Mutational analysis of a minibinder against TsaE

The target is the tRNA threonylcarbamoyladenosine biosynthesis protein TsaE from Clostridiaceae bacterium: MNQDPLKVLCPVSESPEATERIGRSLGSLLMPGDIVLLDGDLGAGKTVLTRGIASGLGLKPDVASPTYTLVFEHEAEGRGTDLFHFDVYRITGTEEFLSSGLDEYFERGGVCVIEWGTKVEEALPVEPIRAWLKGTGAERTICLRFPAGDEMRLARFRELLTNQPGIRL

The starting design is a 79-residue minibinder: MKYKAVFMLKLPNPKEIFGLSYYKDKNVEISIKVFRNSKGDVVVVFRFKADAENEEEFFKLMEKEFEEMEKEVEEALKR

Computed backbone of the complex, before any changes:
């Protein structure tokens, strides 16, 4: 099925800081059980976007994890929402993902952000939010598609991005 | 602070499936899952848990342990 234009928003980020702000806006709208798939070329900004998402959830990530890290757990304080950050670049596909036991995170009540996540989409228990990042140099086009029936969250996300410096809708 | 991460090693063409040492000291706990993937590789999945002052220190500990285990795995494959 082709992308439905009514369910896709493609902000353009003019800098890493703007990419992080897009992530923060998205993260502020995420709820326990949400899954976000991030795809795009190496260096397209998936990790910067993830750092923004963590910030929007109220977490304080400090540094990027090493490239061989499969999952890093960002534990929230108190009643906050945990973030489970996956990088499945080294995973061959759904079978290996499941055999590794990584699907346990879907039941932990946090938010899962999965870099290279299309490779394991058959393992997901729910329809994810999908993000595609593209661009070279300073600018990134970051297209997001929300699950069917999630039009109000898409509208709120568009509102949060409106008139932000360094972000063009 | 207690930090948790997961990482893996893949072992192409092993002579045998072998037991890896479970490692634990006061500040570091590692647990291990081993299986064979559909390509025939032996996959070793490490769940790494450690007390550290911050994420930077945690990742330095994790990199050190990852390198030591990769070396141990390479030595085990020579048997």
């Amino acid at each position: 099925m082709n992308q439905d234009p009514l369910k896709v928003l493609c902000p353009v980020s003019e800098s890493p800081e703007a990419t992080e702000r897009i992530g923060r806006s998205l993260g502020s709208l995420l709820m326990p059980g949400d899954i976000v798939l991030l795809d795009g070329d190496l260096g397209a900004g998936k990790t910067v976007l993830t750092r923004g998402i963590a910030s929007g959830l109220g977490l304080k990530p400090d540094v990027a994890s090493p490239t061989y890290t499969l999952v890093f757990e960002h534990e929230a304080e108190g009643r906050g929402t945990d973030l489970f950050h996956f990088d499945v670049y080294r995973i061959t596909g759904t079978e290996e993902f499941l055999s590794s036991g990584l699907d346990e995170y879907f039941e932990r009540g946090g938010v899962c952000v999965i870099e290279w996540g299309t490779k394991v989409e058959e393992a997901l228990p729910v329809e994810p939010i999908r993000a595609w990042l593209k661009g070279t140099g300073a600018e990134r086009t970051i297209c997001l598609r929300f699950p069917a029936g999630d039009e109000m969250r898409l509208a709120r996300f568009r509102e949060l991005l409106t008139n932000q410096p360094g972000i063009r809708l | 602070m207690k930090y948790k991460a997961v990482f893996m090693l893949k072992l192409p063409n092993p002579k045998e499936i072998f037991g890896l040492s479970y490692y634990k000291d006061k500040n570091v706990e590692i647990s291990i899952k081993v299986f064979r993937n559909s390509k025939g590789d032996v996959v070793v999945v490490f769940r790494f848990k450690a007390d550290a002052e911050n994420e930077e220190e945690f990742f330095k500990l994790m990199e050190k342990e990852f390198e030591e285990m990769e070396k141990e795995v390479e030595e085990a494959l020579k048997r």

The site centres on target strand L70–H74, which pairs with the binder's first strand through backbone hydrogen bonds. On one side, the binder's helix covers target P66, Y68 and F72. On the other, its sheet meets a helical region bearing target E96, S99, S100 and E104. All structures and binding effects are computed, not measured, and may be mistaken. Each variant mutates the best binder design so far and is compared with it.

1. The predicted affinity of F59L+F66R comes out behind that of the starting design. In the binder's helix, F59 rests against target V63, S65, P66 and F72, whereas the smaller leucine reaches only F72. R66 still meets target Y68, but binder E55 loses its contacts with target P61 and D62. Reduced coverage of this target loop may explain the decline, although neither mutation is tested alone.

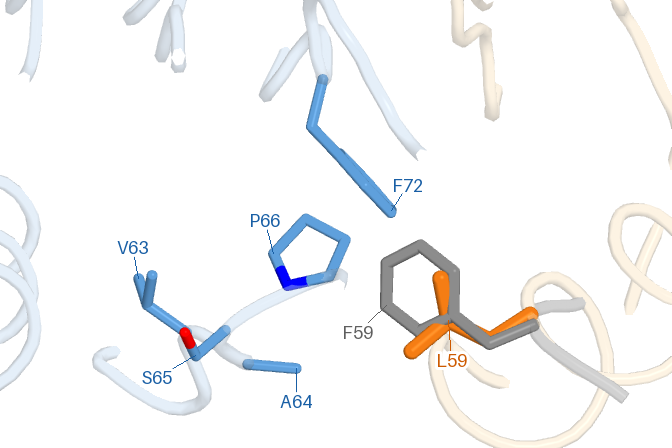
F59L is shown with target V63, S65, P66 and F72, with the old side chain gray, the new one orange and target residues blue. Only one of the repeated predictions is pictured each time, with dashes for its possible hydrogen bonds; the text counts only contacts that most of the models share.

2. The modelled grip of K10H+F35Y on the target is looser than before. On the first strand, K10 forms a salt bridge with target E96 and a hydrogen bond to the target R90 backbone; the shorter, largely neutral histidine only hydrogen-bonds to E96. On the second strand, Y35 trades packing against target E96 and S100 for a hydrogen bond to S100. Either exchange could be costly.

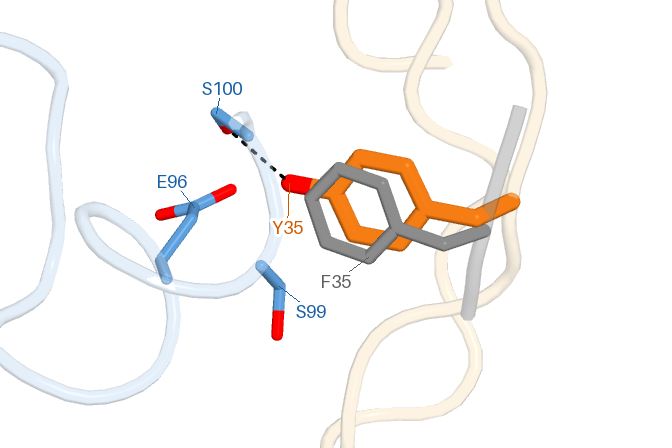
F35Y is shown with target E96, S99 and S100.

3. There is reason to expect that K4R+F18V strengthens binding, and both mutations are carried forward. On the first strand, R4 retains lysine's backbone pairing and packing with target E73 and adds a salt bridge to target E75. Loop position 18 has no lasting target contact either way. Arginine's longer reach is therefore a plausible, though unisolated, explanation.

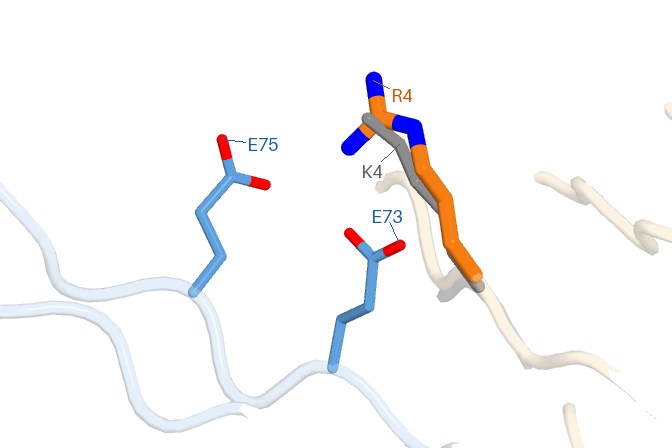
K4R is shown with target E73 and E75.

4. Variant K33R+E55K is predicted to bind about as well as the best design so far and is not kept. Second-strand R33 preserves the hydrogen bond to the target S99 backbone and adds contact with target S100. In the helix, K55 replaces a like-charge pairing with target D62 by a salt bridge, but loses the hydrogen bond to the target V63 backbone. Gains and losses may cancel.

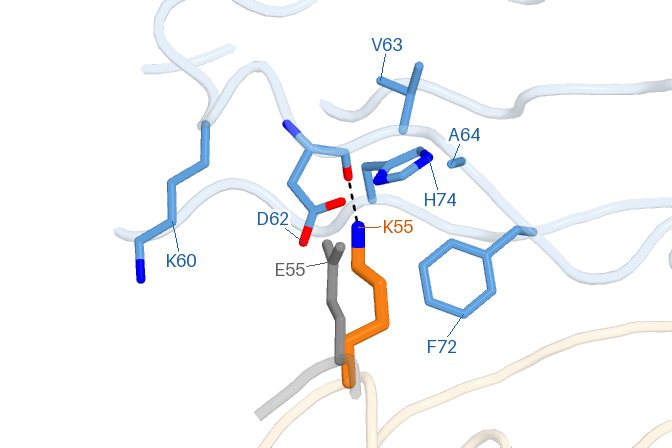
E55K is shown with target D62, V63 and F72.

5. The computed affinity of K2Y comes out ahead of the best design so far, and the mutation is retained. K2, early in the first strand, only grazes target E75, and tyrosine makes no persistent target contact. The contacts do not explain this gain.

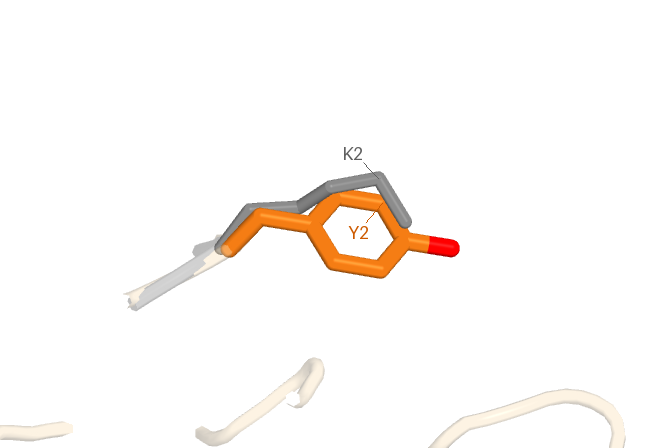
K2Y is shown, with no target residue near enough to draw.

6. The predicted grip of V6Y+E55W is far looser than before. Binder V6 pairs with and packs against target L70 and V71, while binder E55 hydrogen-bonds to the backbone of target D62 and V63. The variant cannot be placed reliably on the target, so its contacts are unknown. Large rings at either position may crowd the interface.

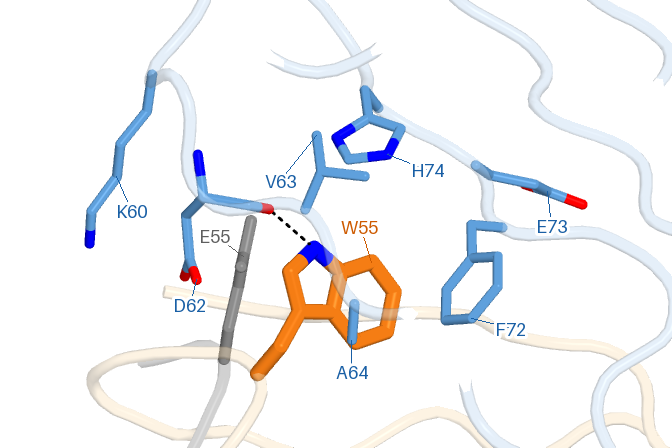
E55W is shown with target D62, V63, F72 and H74.

7. K10R+F66Y is expected to make binding stronger, and both mutations are carried forward. R10 keeps lysine's salt bridge to target E96 and its hydrogen bond to the target R90 backbone. In the helix, Y66 still lies against target Y68 and gains a hydrogen bond to target R90. Adding a hydroxyl while preserving the ring may help, but the two mutations cannot be separated.

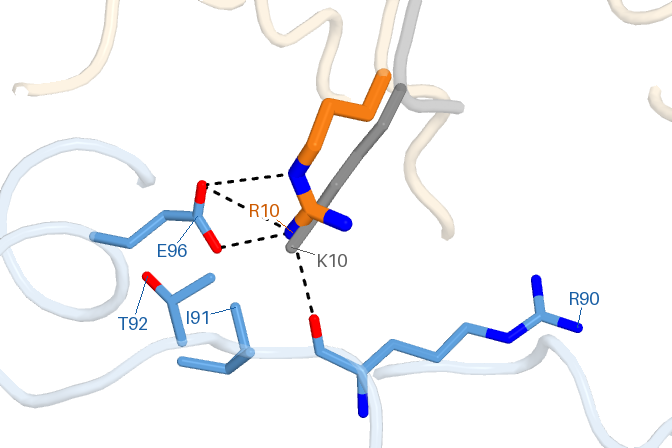
K10R is shown with target R90, I91, T92 and E96.

8. Variant N13G+M62Q behaves in the model as an equivalent binder and is set aside. Loop position 13 makes no regular target contact. Helix residue M62 touches target P66, Y68 and T69; glutamine keeps the Y68 contact and hydrogen-bonds to T69, perhaps offsetting the lost packing.

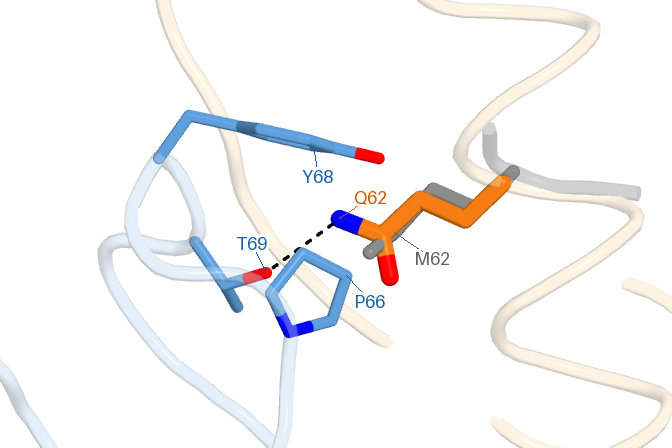
M62Q is shown with target P66, Y68 and T69.

9. The predicted affinity of P14A+M62Q comes out about even with the best design so far, which stands. Neither residue at loop position 14 engages the target, and binder A5 loses contact with target F72. Q62 again hydrogen-bonds to target T69, supporting the inference that this position tolerates a polar residue of similar length.

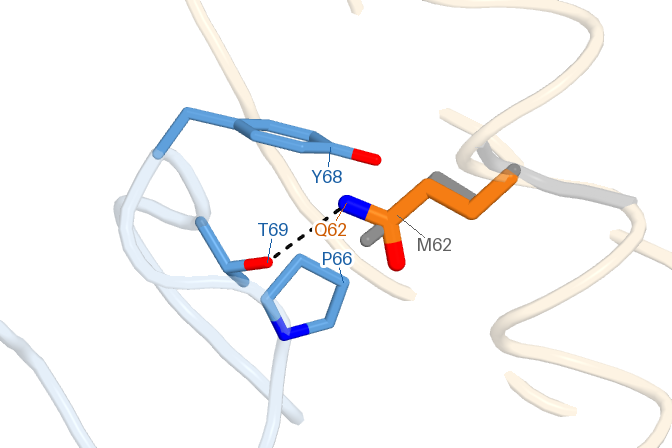
M62Q in this variant is shown with target P66, Y68 and T69.

10. The modelled grip of I32A is no tighter or looser than before, and the mutation is dropped. This second-strand position has no sustained target contact with either side chain, consistent with the unchanged prediction.

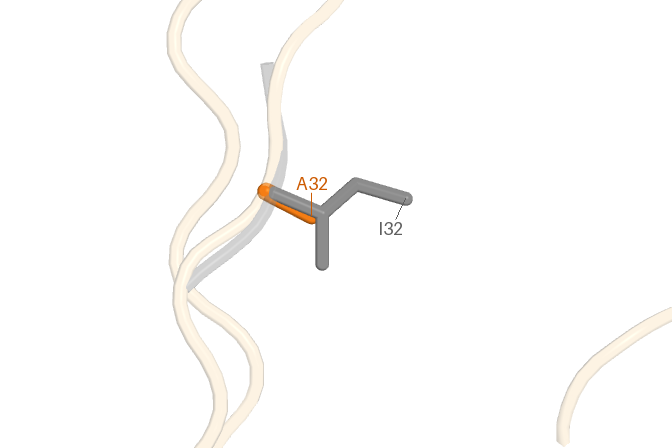
I32A is shown, with no target residue within drawing range.

11. There is reason to expect that S38K+F59Y makes binding much weaker. At loop position 38, a hydrogen bond to target E95 becomes a salt bridge. Y59 hydrogen-bonds to the target A64 backbone but loses target V63 and S65, and binder Y66 loses its bond to target R90. The added hydroxyl may displace the helix, though a contribution from K38 is not excluded.

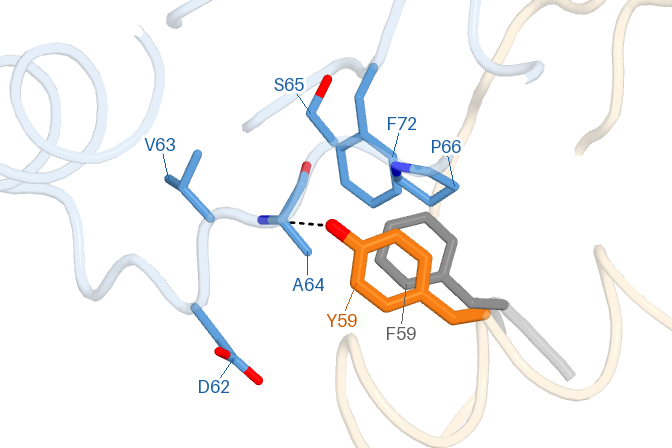
F59Y is shown with target V63, A64, S65, P66 and F72.

12. Variant K78N is computed to be equivalent to the best design so far and is not adopted. At this end of the helix, neither lysine nor asparagine holds a target contact, so the charge appears dispensable.

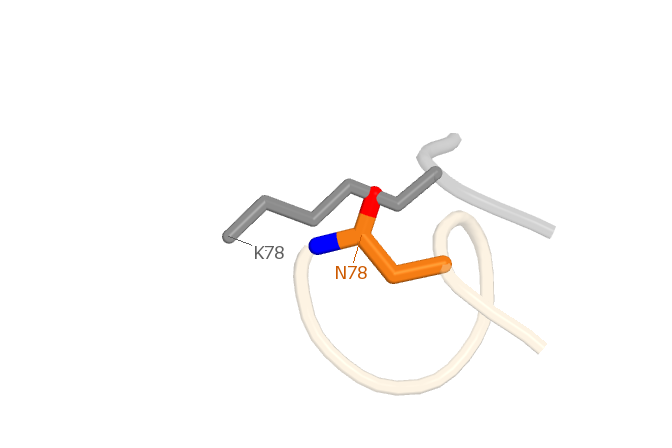
K78N is shown, with no target residue close enough to include.

13. The predicted affinity of Y3F comes out about even, and tyrosine stays. Both rings at this first-strand position pack against target F72, suggesting that the hydroxyl contributes little.

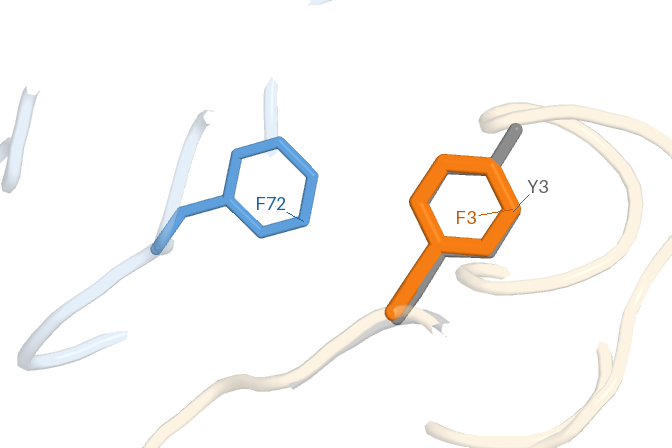
Y3F is shown with target F72.

14. The computed grip of F35Q+E63V is far looser than before. Binder F35 covers target E96, S99 and S100; glutamine hydrogen-bonds to both serines but packs only against S99. In the helix, position 63 shifts from target Y68 to target P66, and binder M62 also loses target Y68. The new hydrogen bonds apparently fail to repay packing lost at one or both sites.

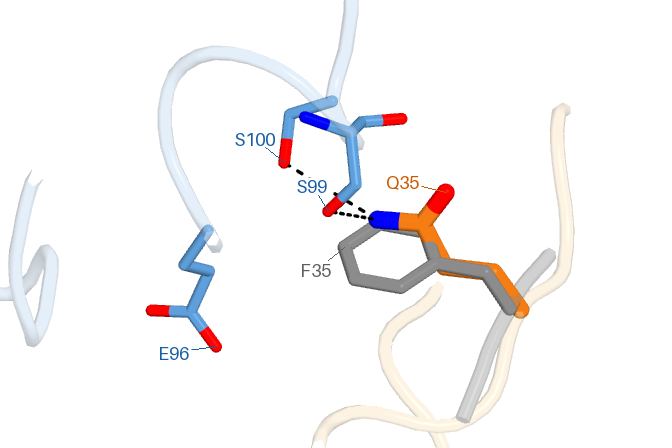
F35Q is shown with target E96, S99 and S100.

15. Y2L+F59Y is expected to weaken binding greatly. Binder Y2 at most brushes target E75, and leucine has no lasting contact. Y59 again exchanges target V63 and S65 for A64, while binder M62 loses target T69. The recurrence casts suspicion on F59Y, although removing the previously favorable Y2 may also matter.

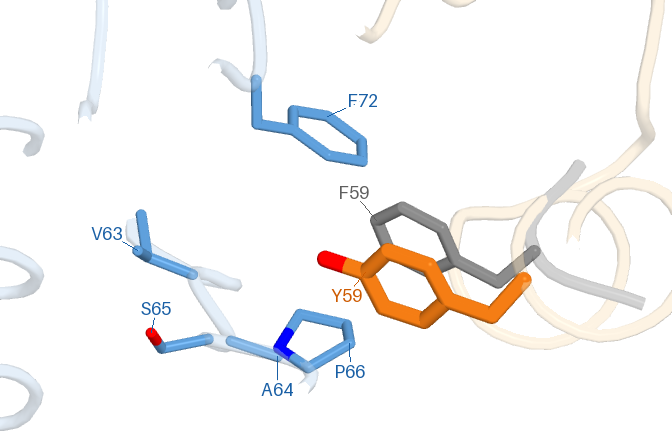
F59Y in this variant is shown with target V63, A64, S65, P66 and F72.

16. Variant Y3K+A5T behaves in the model as a severely compromised binder. On the first strand, Y3 and A5 both lie against target F72. No dependable bound arrangement emerges for the variant. A charge at position 3 or a branched polar group at position 5 may suit that hydrophobic ring poorly.

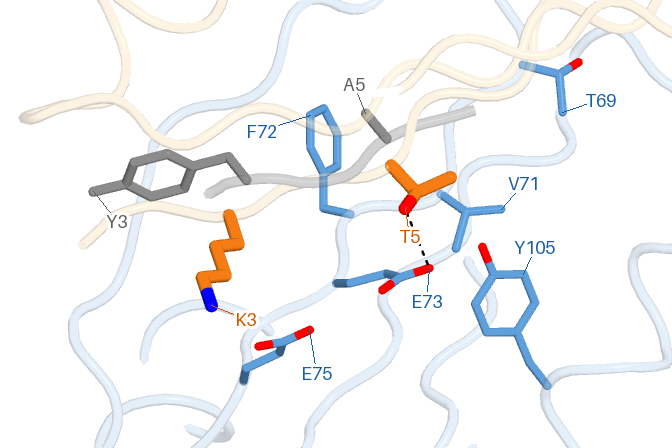
Y3K+A5T is shown with target V71, F72 and E73.

17. The modelled affinity of M1K comes out about level with the best design so far, so methionine remains. The N-terminal methionine has no stable target contact, and lysine only skims target E75, apparently too lightly for the opposite charges to matter.

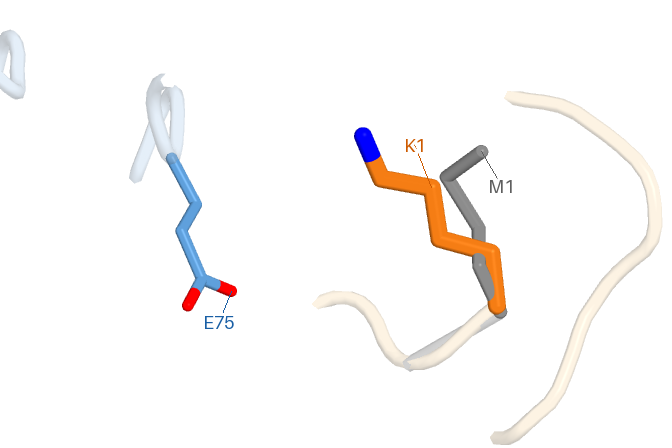
M1K is shown with target E75.

18. The predicted grip of Y3V is far looser than before. Valine still touches target F72, but binder E55 loses its hydrogen bonds to the backbone of target D62 and V63, and binder M62 loses target P66. Since phenylalanine is tolerated here, a large ring probably helps seat the neighboring helix against the target loop.

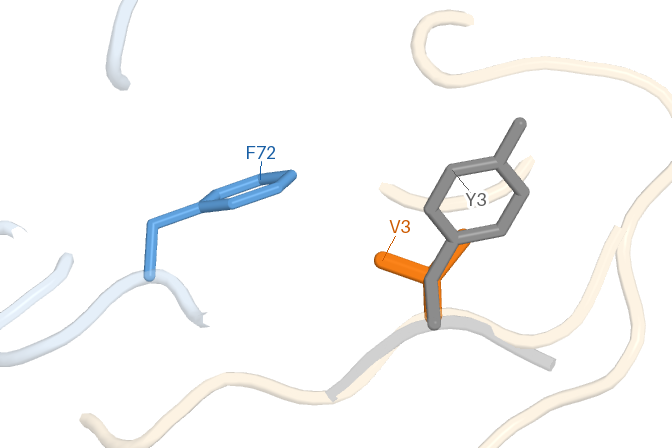
Y3V is shown with target F72.

The best design overall is variant 7, which carries K2Y+K4R+K10R+F18V+F66Y and is predicted to bind far better than the start, with a confidently modelled interface: MYYRAVFMLRLPNPKEIVGLSYYKDKNVEISIKVFRNSKGDVVVVFRFKADAENEEEFFKLMEKEYEEMEKEVEEALKR

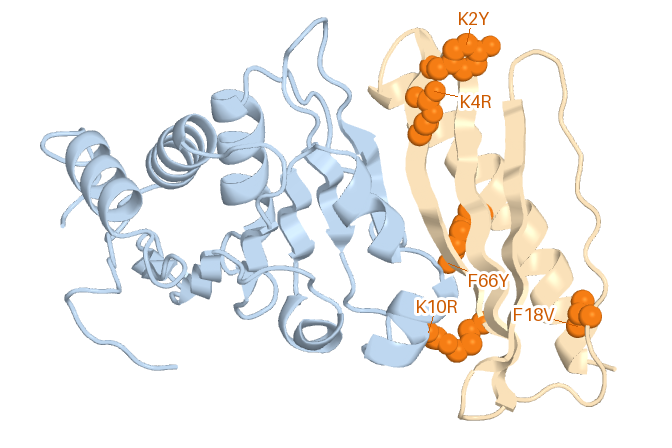
The final complex is shown with the target pale blue, the binder pale orange and side chains that differ from the start as orange spheres.

The predictions favor a binder that pairs its first strand with target L70–E73 and surrounds target F72 with nonpolar surface. That means an aromatic ring at binder position 3 and phenylalanine at 59, with compact A5 and V6 left in place. Binder F35 covers the target's helical patch, and variants replacing it with tyrosine or glutamine fare worse. Around this core, the favored design has arginines at 4 and 10 facing target E75 and E96, and tyrosine at 66 meeting target Y68 and R90. Tyrosine at binder position 2 also helps, for no evident reason. Except at positions 2 and 3, these preferences rest on paired mutations.

The predictions argue against losing the ring at binder position 3 and, less directly, against shrinking or hydroxylating F59 or placing bulky rings at 6 and 55. New polar contacts appear most useful where the existing packing survives.